# Mutating a minibinder against a bacterial PEP-CTERM protein

A phenylalanine at the end of a target strand, ringed by binder side chains, was the landmark of this site. The target was a bacterial PEP-CTERM protein-sorting domain-containing protein, and the binder was a 72-residue minibinder.

Target sequence: MAFCIGAGTAEATLIGDDVIVRHYEPDGTTVSIQVGVSSPSTTVTADDSDTVIAYGGYPYGYKVNVGADTILVDFDYLFDASGTWWDSYTTVVFNPDTSNFEVLNNPVAFNGLGVSGLDDSSGNPLQGVTVDTNMAGWNTSMLSFGSDYALFDWKGLSFNTGTYFNATLDFSGSTSVPEPSTLLLIGGGLACFGAWRRLSAKS

Starting binder: MKKYTEEELKELAKRLYKIIKSINQPIEVIFPLGKGLLLVYNIPVEDIPKVTEEDALAMMREFQKRNEEVAQ

Structure prediction before any mutation:
């Protein structure tokens, strides 16, 4: 007698899905102009061939691999790199009435990784995210997610080449308890380069 | 609204340059042009070491040019 296990072997997976990987700053709705991603739209594979690179100038670089139910972040990309994700940015305003510059320090609301397209290959919504990291000071108040996205805030936190940040994604639950609002999904990118020409030409 | 001499633009550019070089965070440089218009430069952290006094002077000259255009 042969016994076959039916639908119970069809586990939720991202393999074969298209995902979007981006760095966000200075808030969770703004695609970073400081940290670019090498191939933001990618198809998830079972191996690491779908790994993408985020790079914002030394020491800011990391690798991201989306797996079947994982998002694996490896900060061992740039040689001997260590740094702190900025939690503020500086605005320098010329005042033409006084002919002076005013310097303002602005808080960053978000500086980190966003991954979207996180509904599994069967269309099951994302139900939970668990993070295993040695990034000191990171906690679940710096995580947000909805039915098809996750946002991982790193503002003000330090990394080095030994830092790992690994998320496990849960698609398996039925909706037995209503999720908090998923209206935090914000995928709008805004590129904001004014008359930036001479500074970018100096390499 | 003041029209700056070339020497005044060079002096302002030196001040702007020194401010930029003192910062190790992303920088947004804003020049108000009037009529609700802004001239904005974004300087990524990686570009701060590459900024020169000549770059700052170019910003000051573009501010004056654009400010004159808006005033018309």

All structures and binding effects were computed, and none were measured.

The phenylalanine was the target's F94, contacted by the binder's Y4, L12, F31 and F63. The binder's first strand paired with the backbone of target residues T90, V92 and F94, and its first helix lay against F101. Each round mutated the running best, initially the starting design. Mutations always refer to the binder.

## Round 1: E46→Q

Carrying E46→Q, the binder formed a stronger predicted interaction with the target than the starting design did. In the second helix, the glutamate had only rested against target G57. Glutamine kept that contact, reached Y60 and hydrogen-bonded to the backbone of G56, while binder V45 met target W86. An amide can donate a hydrogen bond to a backbone carbonyl and a carboxylate cannot, which probably explained the gain. The mutation was kept.

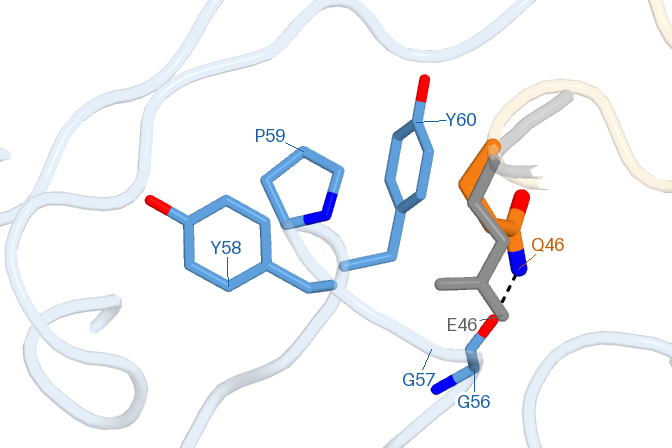
E46→Q beside target G56, G57 and Y60, with the old side chain gray, the new one orange and target residues blue. Throughout, dashed lines are the polar contacts of just the one model drawn; some don't hold up in repeat predictions, and the text doesn't count them.

## Round 2: V45→L + F63→Y

In terms of predicted binding, V45→L + F63→Y was neither a gain nor a loss. In the second helix, valine had touched target Y60 and W86, whereas leucine touched only Y60. In the third helix, tyrosine sat against target F94 as phenylalanine had. Both swaps largely preserved the original chemistry, and neither was kept.

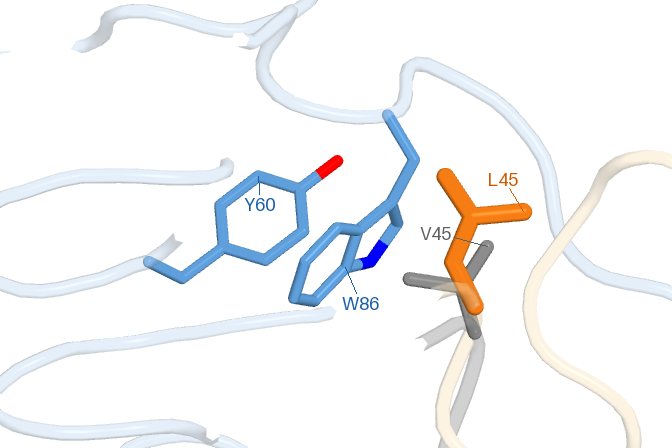
V45→L with target Y60 and W86.

## Round 3: Q25→R + N42→Y

Making Q25→R + N42→Y raised predicted binding. In the loop before the first strand, arginine gave up glutamine's hydrogen bond to target T90, kept the one to S88 and added a salt bridge to D87. On the second strand, tyrosine lay against target I33 and Q34 and hydrogen-bonded to Q34, where asparagine had offered little. Either could have driven the gain, and both were carried forward.

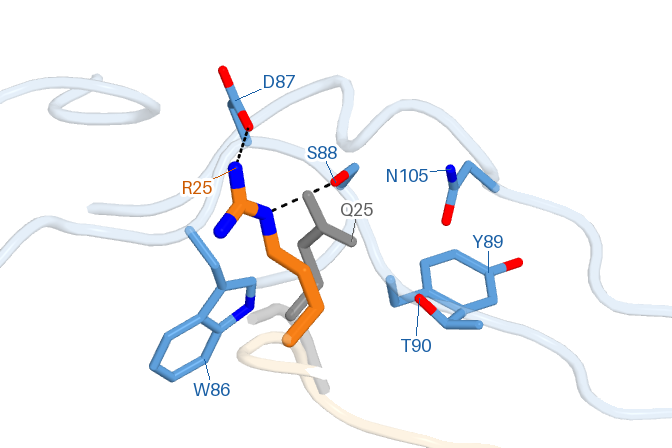
Q25→R near target D87, S88 and T90.

## Round 4: P26→Q + I30→T

When P26→Q + I30→T was introduced, predicted binding weakened. In the loop, glutamine still touched target W86 and Y89 but lost proline's contact with Q34. On the first strand, threonine kept the backbone pairing but lost isoleucine's contacts with target T91 and V93. The salt bridge from binder R25 to target D87 also disappeared. Poorer nonpolar packing was a plausible cause, though the mutations were not separated. Both were dropped.

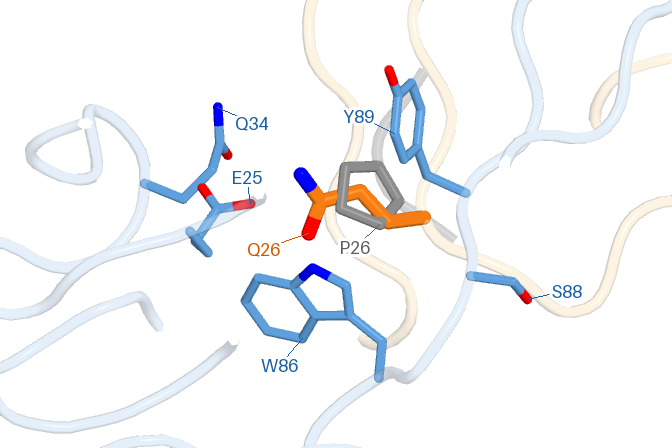
P26→Q among target Q34, W86 and Y89.

## Round 5: Q46→E

By the model's reckoning, the Q46→E variant was a weaker binder than the running best. Restoring glutamate removed the hydrogen bond to the target's G56 backbone, and binder V45 lost touch with target Y60 and W86. This mirrored round 1 and supported the case for a donor here. Glutamine stayed.

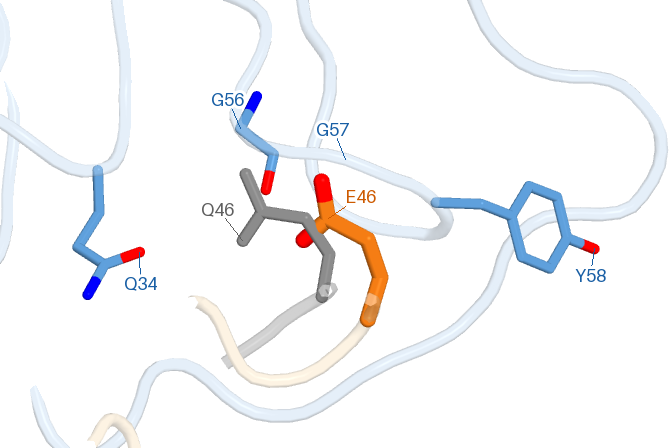
Q46→E beside target G56 and G57.

## Round 6: V45→M

Carrying V45→M, the binder matched the running best in predicted binding. Methionine kept the contact with target W86 and lost Y60, while its backbone hydrogen-bonded to Q34. Together with round 2, this suggested some freedom among nonpolar side chains at this position. Valine was retained.

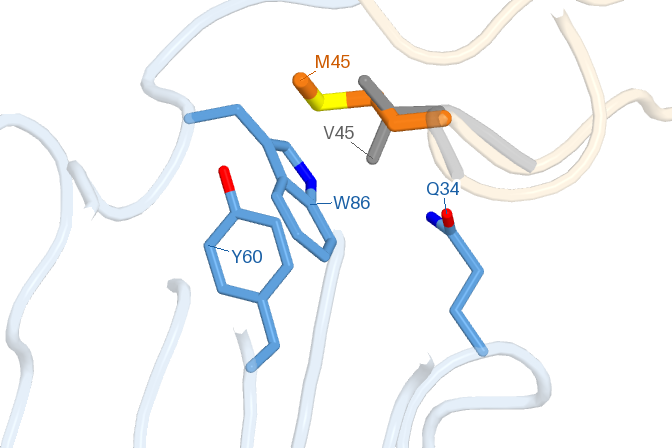
V45→M with target Q34, Y60 and W86.

## Round 7: E28→W

For predicted binding, E28→W was an improvement over the running best. On the first strand, glutamate had hydrogen-bonded to target T91. Tryptophan traded that bond for packing against I33, Y89 and T91, leaving the backbone pairing with T90 and V92 intact. Its broad ring probably covered this largely nonpolar patch better than a charged group could. The mutation was kept.

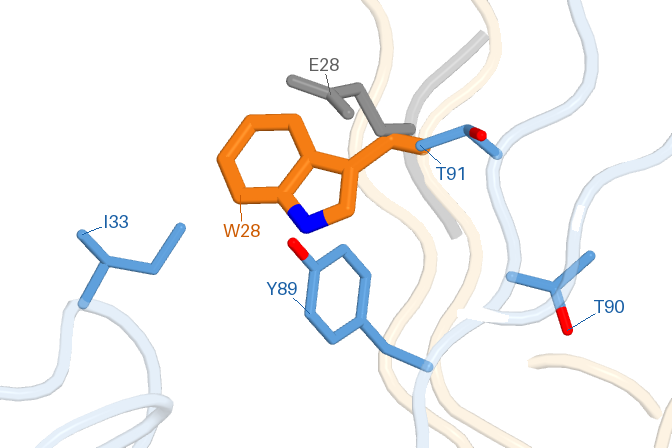
E28→W against target I33, Y89 and T91.

## Round 8: W28→K

Making W28→K lowered predicted binding sharply. Lysine formed a salt bridge with target E25 and still touched Y89, but it left I33 and T91. Binder Y42 also lost target I33. An exposed ion pair was apparently a poor substitute for burying that surface, so tryptophan stayed.

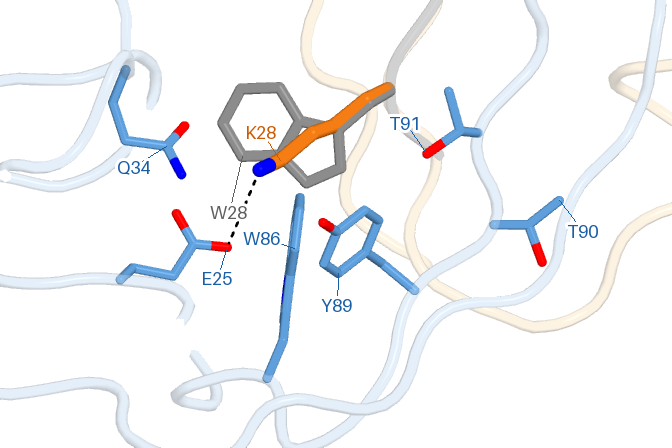
W28→K near target E25, Y89 and T91.

## Round 9: M60→Q

With M60→Q introduced, predicted binding was essentially unchanged. Methionine and glutamine alike only grazed target F101 from the third helix, so a change in polarity probably had little to disturb. The mutation was not kept.

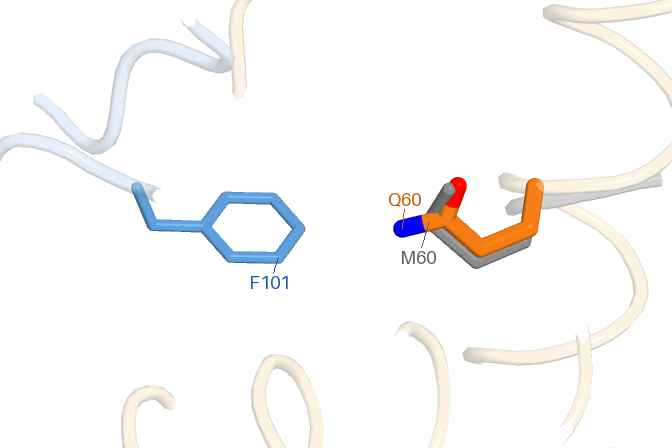
M60→Q near target F101.

## Round 10: L12→A

The model rated the L12→A variant about as good a binder as the running best. In the first helix, alanine lost leucine's contact with target F94 and merely brushed S99 and F101. Binder R15 and F31 gained contacts with target F101, which may have compensated. Leucine appeared dispensable but was retained.

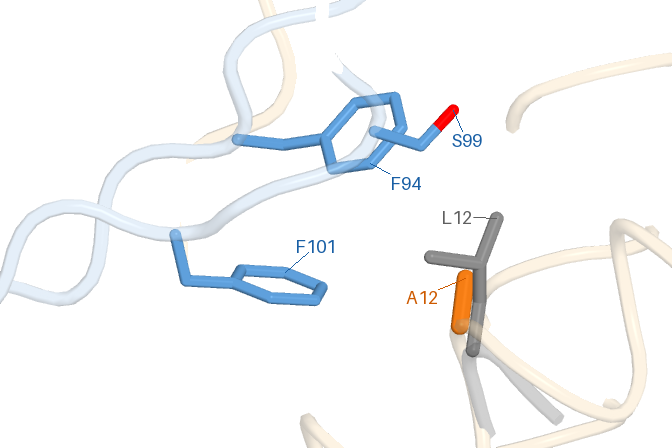
L12→A near target F94, S99 and F101.

## Round 11: I27→K

Carrying I27→K, the binder formed a weaker predicted interaction than the running best. On the first strand, isoleucine had only skimmed target T90 and V92. Lysine made closer contact with T90, but binder I23 lost T90 and W28 lost T91. Isoleucine's branched side chain favors strands and may have steadied its neighbors. It stayed.

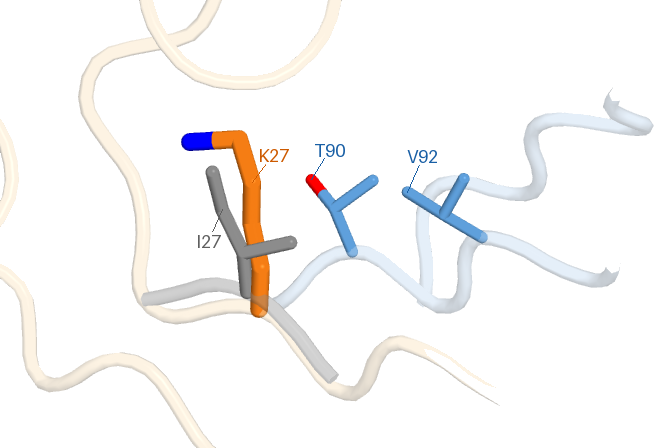
I27→K beside target T90 and V92.

## Round 12: F31→K + Q46→M

In predicted binding, F31→K + Q46→M was a step backward. On the first strand, lysine still touched target F94, though without an aromatic ring. Methionine lay against target G56 and G57 but lost Y60, along with the hydrogen bonds glutamine was by then making to G56 and Q34. This fitted a need for a donor at position 46, although the lysine could also have contributed. Neither was kept.

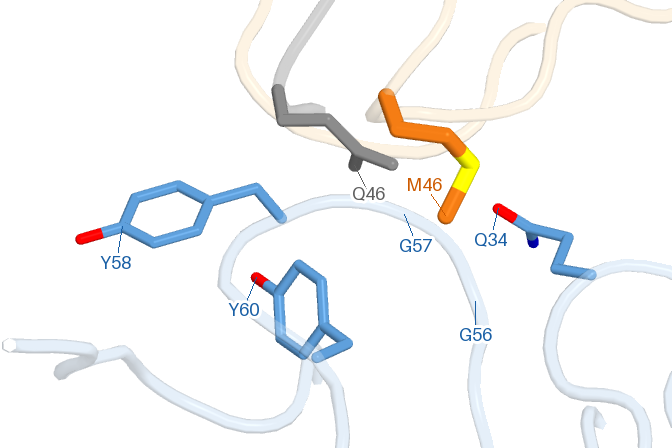
Q46→M near target Q34, G56, G57 and Y60.

## Round 13: I30→L + Y42→R

Making I30→L + Y42→R sent predicted binding far down. Leucine preserved the strand pairing and the contact with target V93, and added T91. Arginine gave up tyrosine's contacts with target I33 and Q34 for a salt bridge to E25. That exchange recalled round 8 and seemed the likelier cause, but neither mutation was tested alone. Both were discarded.

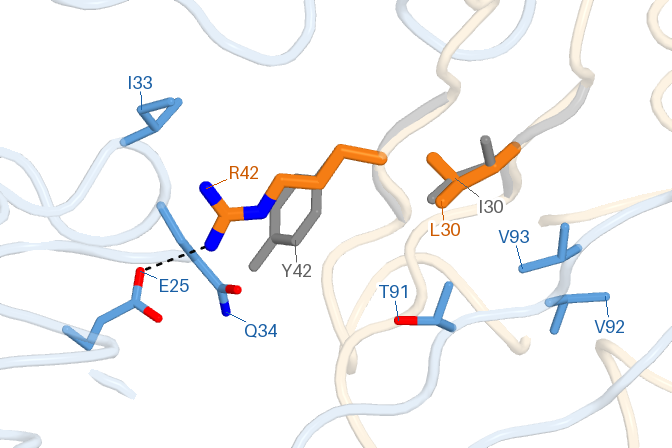
I30→L + Y42→R with target E25, I33, Q34, T91 and V93.

## Round 14: I30→R

When I30→R was introduced, predicted binding weakened. The backbone bonds to target V92 and F94 survived, but the side chain touched T91 instead of V93, and binder W28 lost its contact with T91. A long, charged residue probably suited this stretch of paired strand less well than compact isoleucine, which stayed.

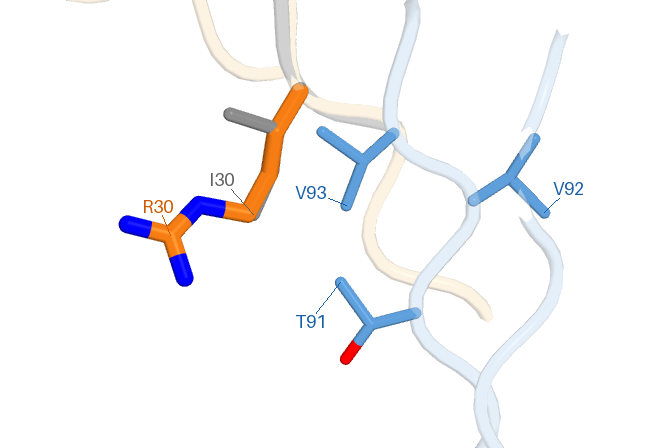
I30→R beside target T91, V92 and V93.

## Round 15: P26→F

By the model's reckoning, the P26→F variant was a much weaker binder than the running best. Phenylalanine kept target Y89 and the backbone bond to T90 but lost W86, and binder Y42 lost its hydrogen bond to target Q34. Proline's small, rigid ring may have shaped the entry to the strand in a way that neither this residue nor the glutamine of round 4 could. Proline was retained.

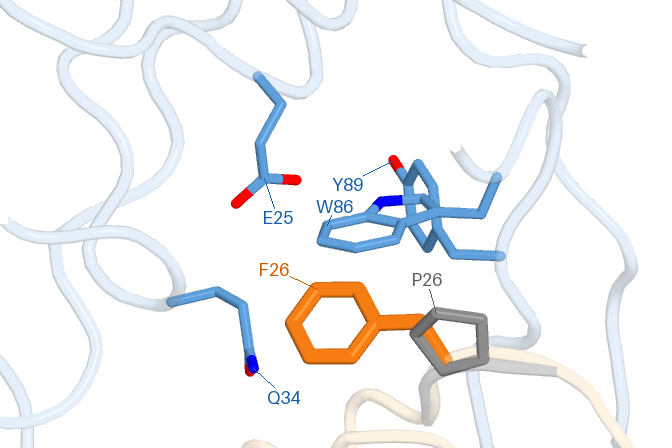
P26→F near target Q34, W86 and Y89.

## Round 16: R15→H

Carrying R15→H, the binder was predicted to interact about as strongly as the running best. In the first helix, histidine kept the hydrogen bond to target N100, lost the one to the S99 backbone and gained contact with F101. The exchange seemed to balance out, and arginine stayed.

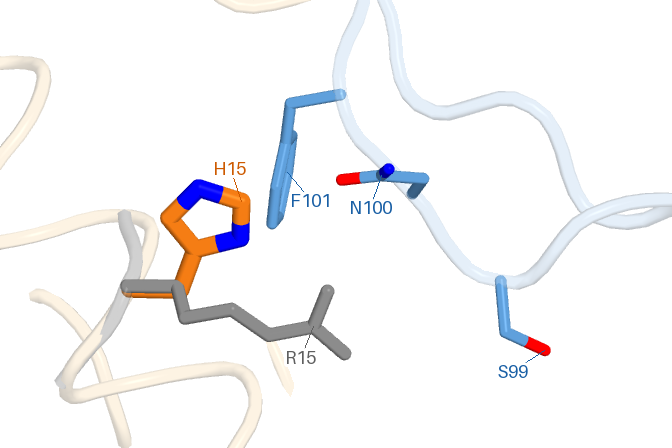
R15→H with target S99, N100 and F101.

## Round 17: R25→E + Q46→E

In terms of predicted binding, R25→E + Q46→E was a large step backward. Glutamate at binder position 25 hydrogen-bonded to target S88, T90 and N105 but lost the salt bridge to D87. Glutamate at position 46 kept only its contact with target G57. Q46→E had already been unfavorable alone, and an acid near D87 may have deepened the loss despite its new hydrogen bonds. Neither was kept.

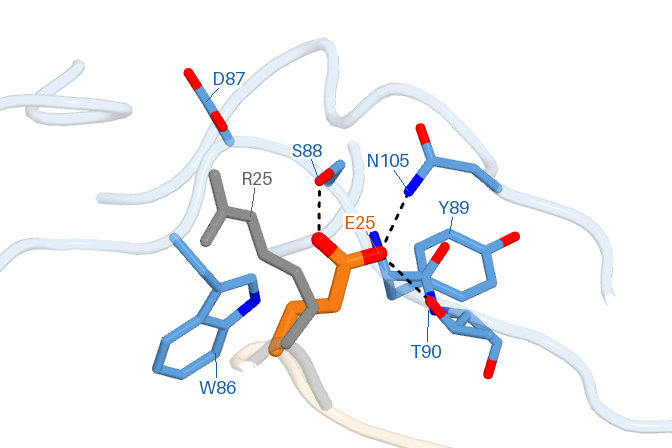
R25→E near target D87, S88, T90 and N105.

## Round 18: Y42→F

Making Y42→F cut predicted binding sharply. The ring still lay against target I33 and Q34, but the hydrogen bond to Q34 vanished, and binder W28 lost target T91. Only a hydroxyl had been removed, which pointed to that bond as important, although the contacts did not fully explain so large a drop. Tyrosine stayed.

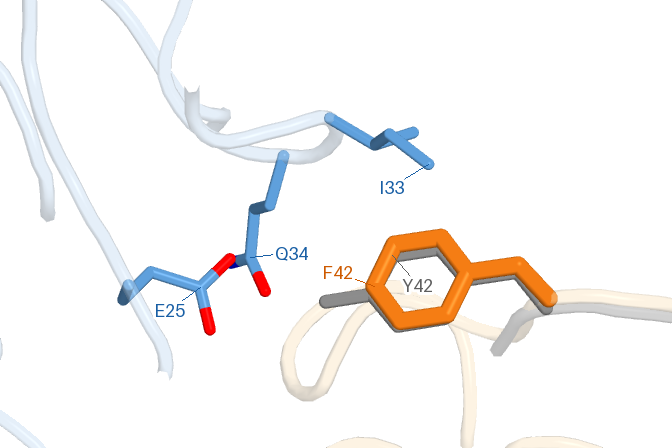
Y42→F beside target I33 and Q34.

## The final design

The best design overall came from round 7 and carried Q25→R + E28→W + N42→Y + E46→Q. Its predicted binding was far better than that of the starting design, and its interface was modelled with confidence.

Final binder: MKKYTEEELKELAKRLYKIIKSINRPIWVIFPLGKGLLLVYYIPVQDIPKVTEEDALAMMREFQKRNEEVAQ

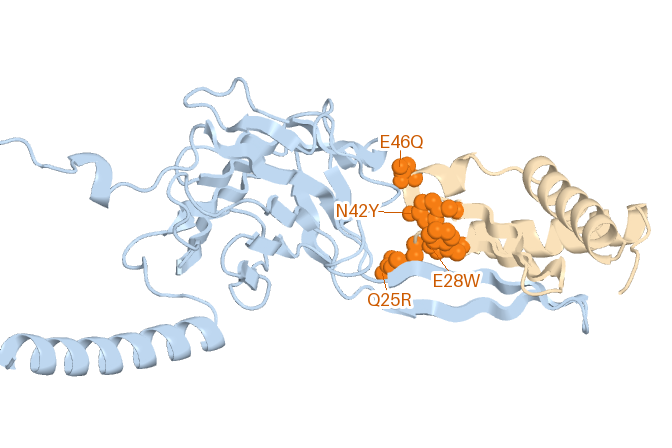
The whole final complex, with the target pale blue, the binder pale orange and side chains that differ from the start as orange spheres.

## What the target wanted from a binder

The predictions favored a binder strand paired with target T90, V92 and F94, entered through proline at position 26 and carrying isoleucine at 27 and 30. They favored a large aromatic at 28 to cover target I33, Y89 and T91, and tyrosine at 42 to combine packing with a hydrogen bond to Q34. Position 46 did best with a neutral amide able to donate to the target's G56 backbone. Arginine at 25 suited target D87, though its benefit was never isolated.

Binder positions 12, 15, 45, 60 and 63 tolerated the substitutions tried without a predicted gain. The predictions argued against an acid at 46 and possibly at 25, charged residues at 27, 28 and 30, a bulky ring at 26, and removing the hydroxyl at 42. Both variants that traded aromatic packing for a salt bridge to target E25 were predicted to bind far more weakly.